Q: The target is the GST C-terminal domain-containing protein from Ktedonobacterales, and the binder is a 65-residue minibinder.
Target sequence: MDFEQGYRLTRQAWIDGVKAFHPTPKEAYILPWEKMSSWEQEAVKALYQHVRNIILPGLKEDIRISPEHGGYLVCSIWNVLMFQLLRDPKPSYVKHFNELDEWQQKTDIKMFEAIEATVLQEISLQR
Starting binder sequence: MTTGEKLEELVDRLIEAMESKDFEEAQEALIELFEEIKKLSDDEEKEKLYEKHIVRFYRELAKRR

Folding the sequences together gives this model.
């Protein structure tokens, strides 16, 4: 698994989640990778890397957490990145997981599951 | 404070914050954890300490299903 494949799959999981769960998705929510701004691309790369760094040791021990905890982690890490990358992030960019609309909670869970599957495949290839 | 003591403390804070739904504390603990992760590069002993505490984190969360 290379780094680019990982963060591309993370973005695709966001796109898939918005399409599946959002009642009226806007095109701006699901821009393909090549149309995203530079800072948004960097945010997705960092999200993948940080989530992977946290989940890999647990997955190597064959321990799984709930999808809800996974979505919580994705949301919390995204908020950290927004405060690091933006001088004054909009309140809507940094909502806590329980404040999110259902479509976004489900989409964050879908991103966690995609990253988890990617990391599990990485572990499998190393065994 | 040793790396092991700091990682133990940060993981304890993160577990408690997630269990209590204290989202601001969870984010602060994550910020500090990411700073510690940056310090682990090229130090196998410190990387093993990190892995130990993340496994503990995962076990505690798994109990909460």
């Amino acid at each position: 698994m290379d780094f680019e494949q990982g963060y591309r799959l993370t973005r695709q999981a966001w796109i898939d989640g918005v399409k599946a769960f959002h009642p009226t998705p806007k095109e701006a929510y699901i821009l393909p990778w090549e149309k995203m701004s530079s800072w948004e691309q960097e945010a997705v790369k960092a999200l993948y890397q940080h989530v992977r760094n946290i989940i890999l040791p647990g997955l190597k021990e064959d321990i799984r957490i709930s999808p809800e905890h996974g979505g919580y982690l994705v949301c919390s890490i995204w908020n950290v990145l927004m405060f690091q990358l933006l001088r004054d992030p909009k309140p809507s960019y940094v909502k806590h997981f329980n404040e999110l609309d259902e479509w976004q909670q489900k989409t964050d869970i879908k991103m966690f599951e995609a990253i988890e599957a990617t990391v599990l495949q990485e572990i499998s290839l190393q065994r | 404070m040793t790396t092991g003591e700091k990682l133990e403390e940060l993981v304890d804070r993160l577990i408690e914050a997630m269990e209590s739904k204290d989202f601001e504390e969870a984010q602060e603990a994550l910020i500090e954890l990411f700073e510690e992760i940056k310090k682990l590069s090229d130090d196998e002993e410190k990387e093993k300490l990190y892995e130990k505490h993340i496994v503990r984190f995962y076990r505690e969360l798994a109990k909460r299903r």
Every structure and every verdict on stability here is a prediction computed from a modelled interface, not a measurement. Take the first mutant, I54E, in the binder's helix 3. What does that substitution do?

A: It is predicted to strongly destabilize the complex, so the starting design remains the best design so far. In that design, the binder's I54 rests against two target residues, P57 and the target's own I54. With glutamate there, the model no longer places the binder with any confidence, so no new contacts can be read. A likely reason is charge: isoleucine is greasy and suits an apolar spot, whereas glutamate brings a negative charge that isoleucine and proline cannot satisfy.

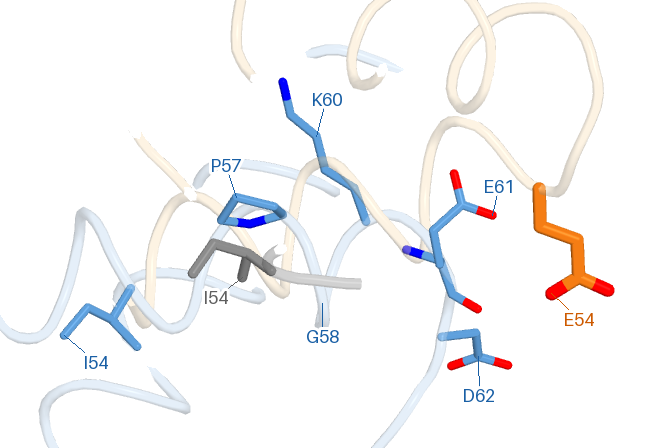
The I54E substitution laid onto the earlier design's pose, with the old side chain gray, the new one orange and target residues including I54, P57 and E61 blue. Here and below, any dashes link polar atoms that lie close in one sampled model; the description keeps to bonds found in a majority of the models.

Q: Next is D22M, in the loop just before the binder's helix 2. How does it fare?

A: This mutant is also predicted to strongly destabilize the complex, and D22 stays. The aspartate has only a slight contact with the target's Y72, and the methionine mutant has no reliable pose to compare it with. Such a thin contact does not explain so large a loss. The cause may lie inside the binder: aspartate often caps the start of a helix, which methionine cannot do, but that is an inference the contacts cannot confirm.

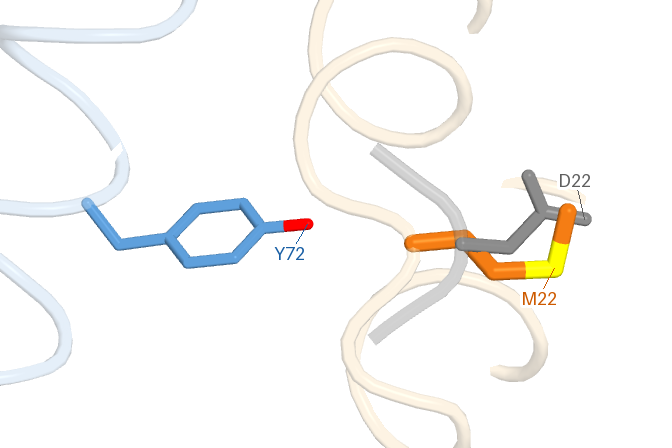
The D22M substitution laid onto the earlier design's pose, beside the target's Y72.

Q: Now two substitutions together, I37F in helix 2 and R59A in helix 3. What happens to the pair?

A: Together they are predicted to strongly destabilize the complex, and neither is kept. I37 has no steady contact with the target, while R59 lies against the target's I63. The model loses confidence in the pose once both change. Alanine is short and uncharged, so it probably cannot replace arginine's long side chain at I63. Still, I37F could be disturbing the binder itself, and this mutant cannot separate the two effects.

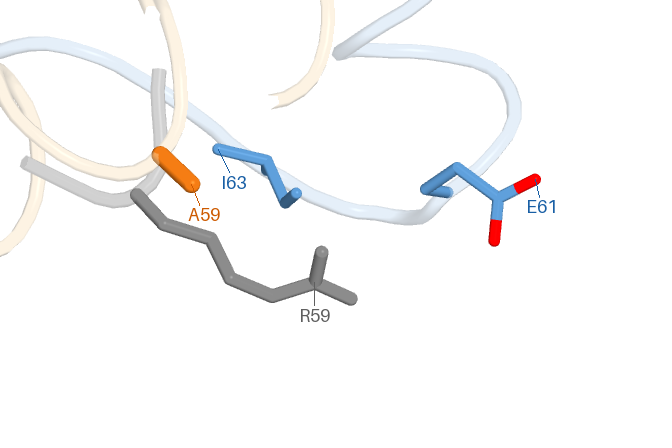
The R59A substitution, with the target's E61 and I63.

Q: What about Y58F with R59K, neighbours on helix 3?

A: The pair is predicted to strongly destabilize the complex, so Y58 and R59 both remain. Y58 covers a group of target residues, I55, G58, I63 and I65, and R59 sits against I63 next to it. Both substitutions look mild, since phenylalanine keeps the aromatic ring and lysine keeps the positive charge. Even so, the mutant has no dependable pose. Nothing in the contacts says which change is responsible, or whether it takes both.

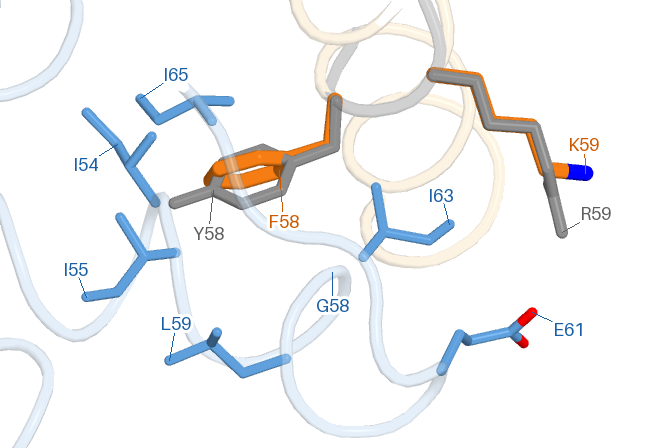
The Y58F and R59K substitutions, with target residues including I55, G58, I63 and I65.

Q: V55A trims a side chain on helix 3. What is its effect?

A: It is predicted to destabilize the complex, though less severely than the mutants above, and V55 is retained. Valine packs against the target's P57 and E61; alanine only grazes P57 and no longer reaches E61. The rest of the interface rearranges. The binder's E24 and Q27 now press on H96, and the side chain of Y58 hydrogen-bonds to the backbone of I63. In exchange, M18 loses L73, A26 loses Y72, and Y50 loses its hydrogen bond to the backbone of N53. The smaller side chain probably leaves too little apolar surface against P57.

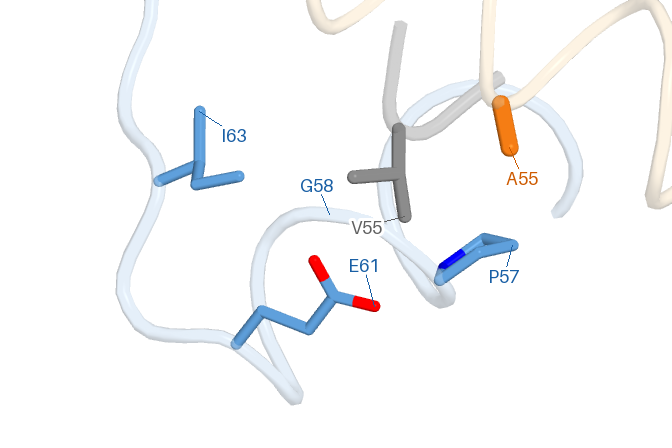
The V55A substitution, with the target's P57, G58, E61 and I63.

Q: And L30D, in the middle of helix 2?

A: That mutant is predicted to strongly destabilize the complex, and L30 stays in place. The leucine packs on the target's S76, with the apolar I77 and V80 close by. After the swap to aspartate, the binder is no longer placed confidently. The likely problem is a negative charge put where a greasy side chain had been, beside target residues that offer it little compensation.

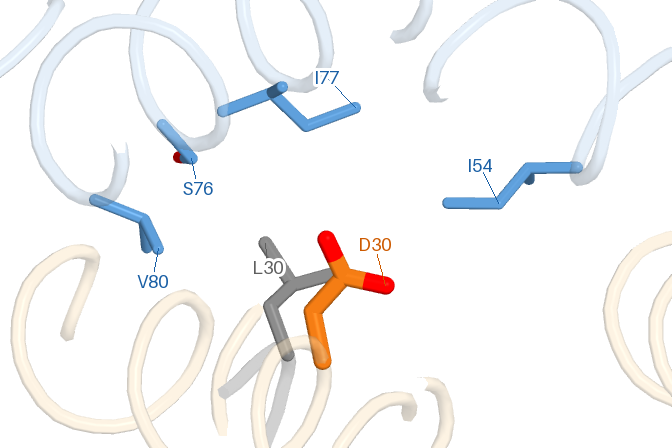
The L30D substitution laid onto the earlier design's pose, with the target's I54, S76, I77 and V80.

Q: Y50F removes one hydroxyl group from helix 3. Does that matter?

A: Hardly: the mutant is predicted to leave the stability of the complex about where it was. With no gain to carry forward, the best design so far keeps Y50. The tyrosine's side chain hydrogen-bonds to the backbone of the target's N53, and phenylalanine, lacking the hydroxyl, merely brushes that residue. The inference is that this hydrogen bond adds little to the predicted stability.

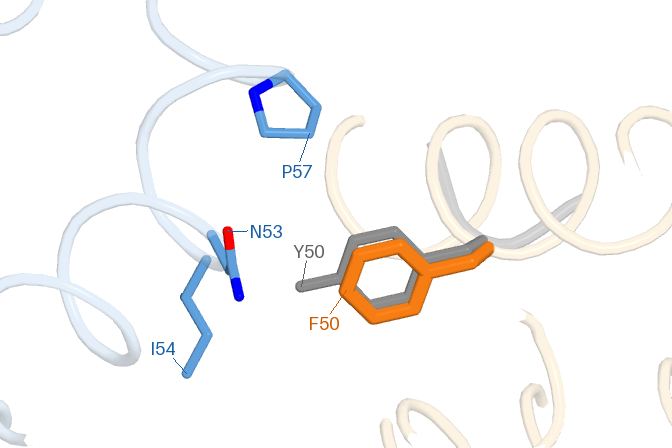
The Y50F substitution, with the target's N53, I54 and P57.

Q: Consider E51K and I54V together, both on helix 3.

A: The double mutant is predicted to strongly destabilize the complex, so E51 and I54 are kept. E51 packs on the target's P57, and the binder's I54 touches both P57 and the target's I54. One substitution reverses a charge; the other shortens an apolar side chain while keeping its character. The pose cannot be trusted afterwards. Reversing the charge is the more drastic change chemically, but the two are not tested apart, so the blame stays open.

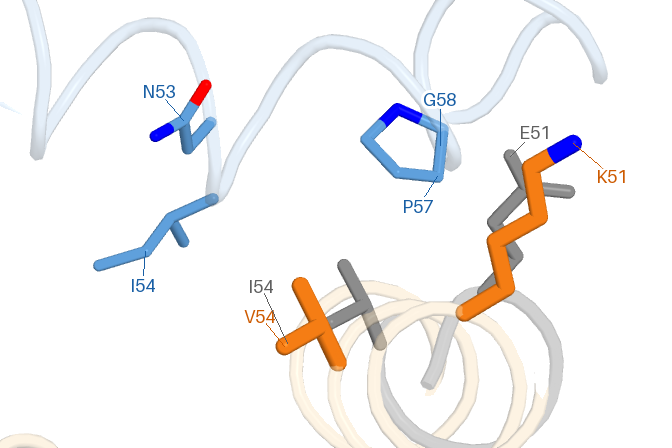
The E51K and I54V substitutions, with the target's N53, I54, P57 and G58.

Q: A26R and F34Y both fall on helix 2. What does the model say?

A: It predicts that they strongly destabilize the complex, and both original residues remain. A26 is a small residue against the target's Y72. F34 is far more embedded, touching H50, I54, I77 and V80. With arginine and tyrosine in their places, the modelled pose is no longer reliable. Arginine adds bulk and charge where there was only a methyl group, while tyrosine adds a polar hydroxyl to a largely apolar contact. Either could be harmful, and the result does not tell them apart.

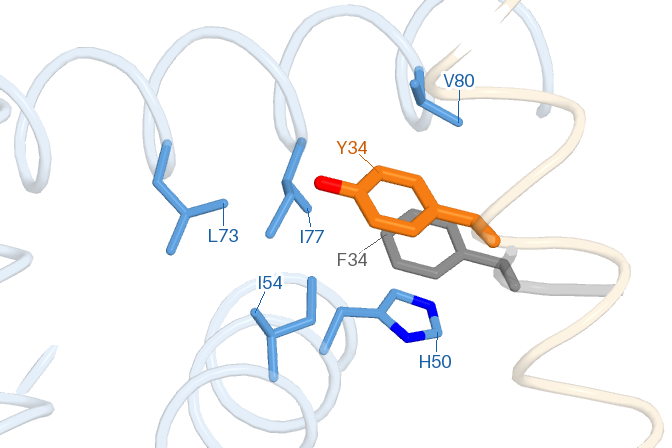
The F34Y substitution, with the target's H50, I54, L73, I77 and V80.

Q: Return to position 54, this time with I54M.

A: This substitution is predicted to destabilize the complex, and isoleucine stays. Methionine still packs on the target's I54 but gives up P57. Elsewhere, L30 gains V80 and the side chain of Y58 gains a hydrogen bond to the backbone of I63, while M18 loses L73, A26 loses Y72 and I31 loses V80. Methionine is apolar too, so greasiness alone does not seem to be enough here. Its longer, unbranched shape probably fits less well beside P57.

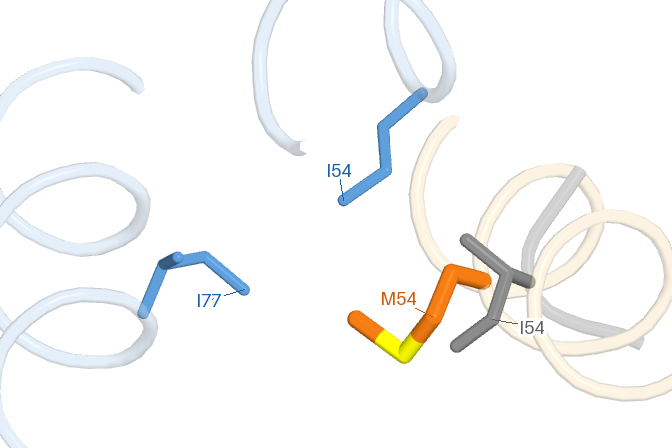
The I54M substitution, with the old binder laid onto the new pose and the target's I54 and I77 shown.

Q: Q27E, on helix 2, exchanges a neutral amide for an acid of nearly the same size. What follows?

A: It is predicted to strongly stabilize the complex, and E27 is carried forward into the best design so far. The contacts barely change. Both residues pack on the target's S76, N79 and V80 and hydrogen-bond to N79; glutamate even lacks the hydrogen bond that glutamine makes to H96. So the listed contacts do not explain the size of the gain. The new feature is a negative charge, which may suit this polar edge of the site, but that is only an inference.

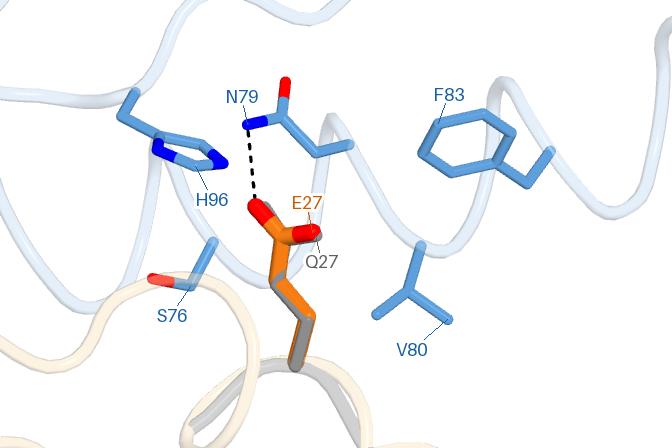
The Q27E substitution, with the target's S76, N79, V80, F83 and H96.

Q: With E27 in place, what does R59F do on helix 3?

A: The mutant is predicted to strongly destabilize the complex, so the best design so far keeps R59. Arginine packs on the target's I63, while phenylalanine barely meets it. This time the position is changed alone, so the loss belongs to this substitution. Phenylalanine is large and apolar but has neither arginine's charge nor its flexible reach, and that is the probable reason it falls short.

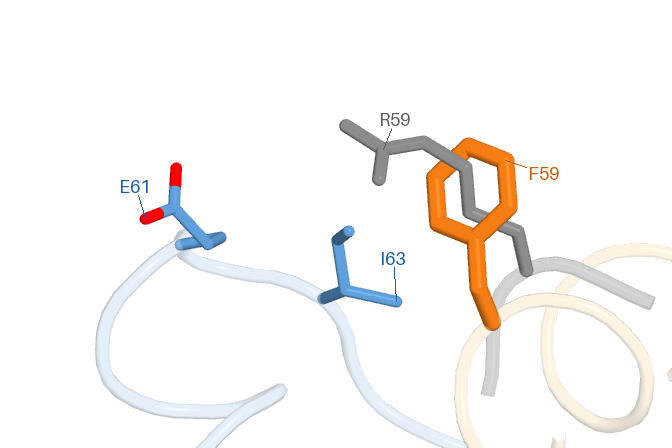
The R59F substitution, with the target's E61 and I63.

Q: F34A on helix 2 comes with A62R on helix 3. How does that pair do?

A: It is predicted to strongly destabilize the complex, and neither substitution is kept. F34 fills space against the target's H50, I54, I77 and V80, whereas A62 only skims I63, R64 and I65. The altered binder has no confident placement. Losing the broad aromatic side chain of F34 is a plausible cause, since alanine can cover very little of that surface, but A62R may contribute as well.

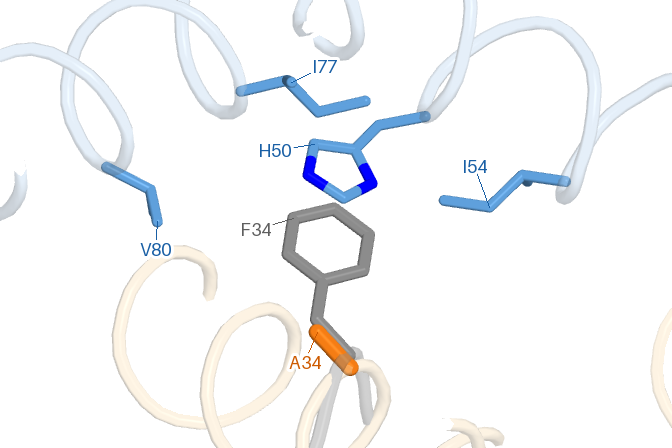
The F34A substitution laid onto the earlier design's pose, with the target's H50, I54, I77 and V80.

Q: Now Y58M on helix 3 together with R65E in the loop at the binder's C-terminal end.

A: The pair is predicted to stabilize the complex, so M58 and E65 join E27 in the best design so far. M58 packs on the same target residues as the tyrosine did: I55, G58, I63 and I65. At the other site, R65 only packed on S66, while E65 packs on S66 and H69 and hydrogen-bonds to both, including the backbone of S66. R59 also forms a salt bridge with the target's E61. The new polar contacts at E65 are a reasonable source of the gain, but the two substitutions are never separated.

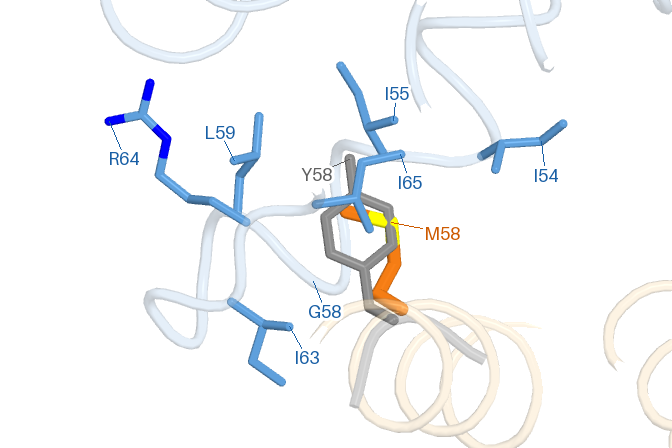
The Y58M substitution, with target residues including I55, G58, I63 and I65.

Q: Take I54L with V55R, adjacent on helix 3.

A: They are predicted to destabilize the complex, and I54 and V55 stay. L54 keeps P57 but drops the target's I54. R55 still packs on P57 and E61 and adds a salt bridge with E61. M58 gains L59, while F34 loses V80. The additional salt bridge evidently does not make up for the rest in the prediction. E61 was already paired with R59, so a second positive charge may add little; which substitution costs more is unresolved.

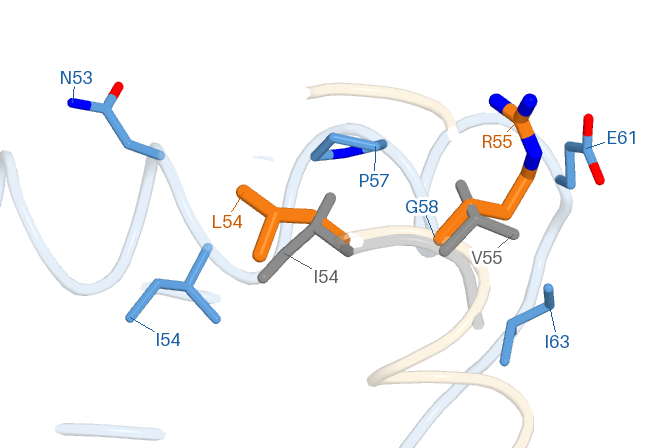
The V55R and I54L substitutions, with target residues including I54, P57, E61 and I63.

Q: M58V changes the methionine on helix 3 to valine. What then?

A: This mutant is predicted to strongly destabilize the complex, and M58 is retained. Methionine reaches I55, G58, I63 and I65 on the target; valine holds none of them steadily. The whole pose shifts, and L30 loses its contact with I77. Valine is apolar as well, so the likely shortfall is length: it is too short to cover the surface that methionine, like tyrosine before it, can reach.

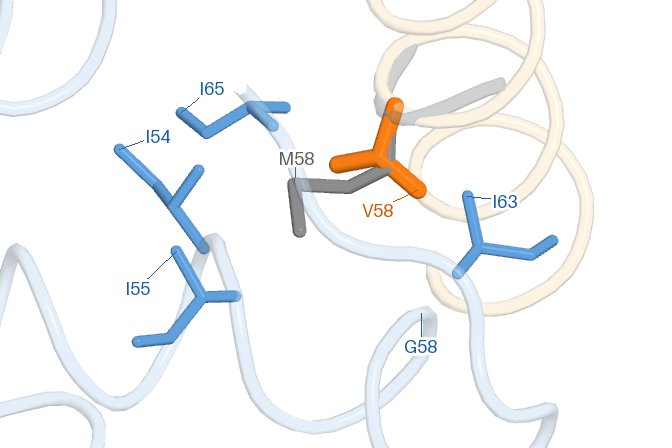
The M58V substitution, with the target's I54, I55, G58, I63 and I65.

Q: And A26L, on helix 2?

A: It is predicted to stabilize the complex, so L26 is carried forward alongside E27, M58 and E65. In the preceding design A26 has only a faint contact with the target's Y72, while L26 packs on S76. M18 also gains H69, and the binder's L33 gains the target's I54. Leucine is larger and greasier than alanine, so it probably covers more of the surface without adding charge.

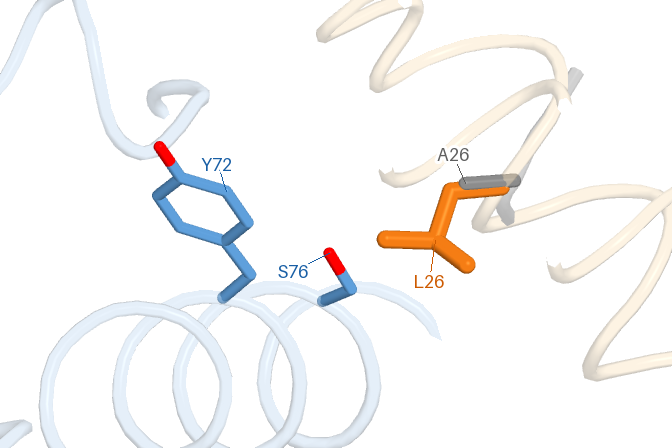
The A26L substitution, with the target's Y72 and S76.

Q: E28K reverses a charge on helix 2. Does the complex respond?

A: Scarcely. It is predicted to be about as stable as before, and E28 remains. Neither glutamate nor lysine makes steady contact with the target. That fits the outcome: a side chain facing away from the interface has little direct influence on it.

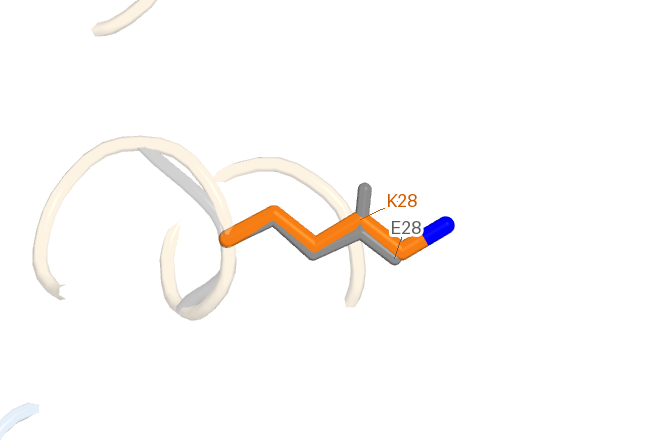
The E28K substitution, with no target residue close enough to be drawn.

Q: What about I31A, also on helix 2?

A: Predicted stability is again essentially unchanged, and the best design so far keeps I31. Both isoleucine and the much smaller alanine pack on the target's V80. E27 gains packing on N79, while L33 loses the target's I54. Since alanine preserves the main contact, the extra bulk of isoleucine seems to count for little here.

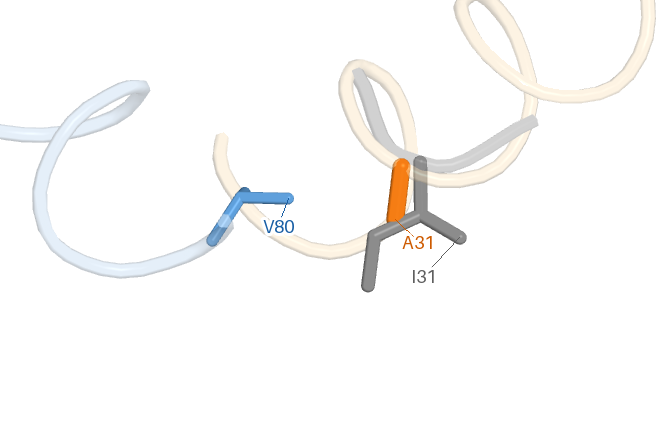
The I31A substitution, with the target's V80.

Q: Which design comes out best overall?

A: It is the starting design with A26L, Q27E, Y58M and R65E, and it is predicted to be far more stable in complex with the target than the start. Its modelled interface is confident.
Final binder sequence: MTTGEKLEELVDRLIEAMESKDFEELEEALIELFEEIKKLSDDEEKEKLYEKHIVRFMRELAKRE

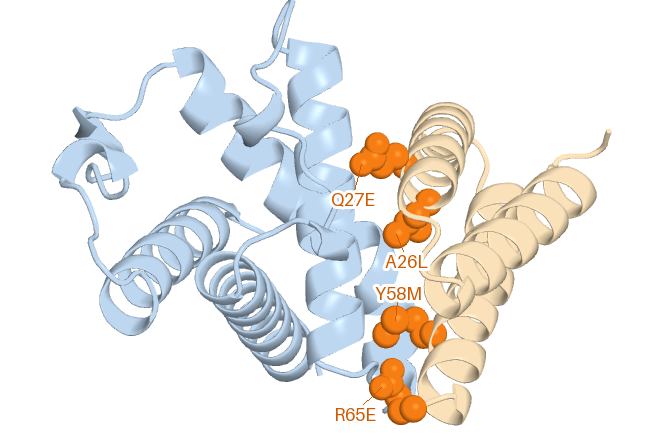
The whole final complex, with the target pale blue, the binder pale orange and the side chains that differ from the start shown as orange spheres.

Q: So what does this target want from a binder?

A: The predictions favor two helices that lay apolar side chains on the target, with well-placed charges around them.

On helix 3, position 54 favors isoleucine, which touches both the target's I54 and P57. Glutamate and methionine are each predicted to do worse there; valine and leucine appear only in losing pairs, so their own effect is uncertain. Position 55 favors valine over alanine, and arginine is doubtful. Position 58 favors a long side chain that can span I55, G58, I63 and I65. Methionine does this, and valine does not. Position 59 favors arginine, near I63 and E61. Phenylalanine fails there by itself, while alanine and lysine fail only in company.

On helix 2, position 30 favors leucine, and aspartate is to be avoided. Position 26 favors leucine over alanine, while arginine is suspect. Phenylalanine at 34 makes broad contact, and both pairs that replace it lose, though neither proves its role. Glutamate at 27 is strongly favored, for reasons the contacts leave unclear. Glutamate at 65 probably helps through S66 and H69, but it arrived together with M58.

Some positions are more forgiving: Y50F, E28K and I31A are all predicted to change little. Position 22 is a caution in the other direction, because a residue with hardly any target contact can still matter greatly.

The main things to avoid, then, are charge within the apolar contacts, side chains too short to reach, and the assumption that one more salt bridge or hydrogen bond must improve predicted stability. Whether any of these designs binds in reality remains unknown.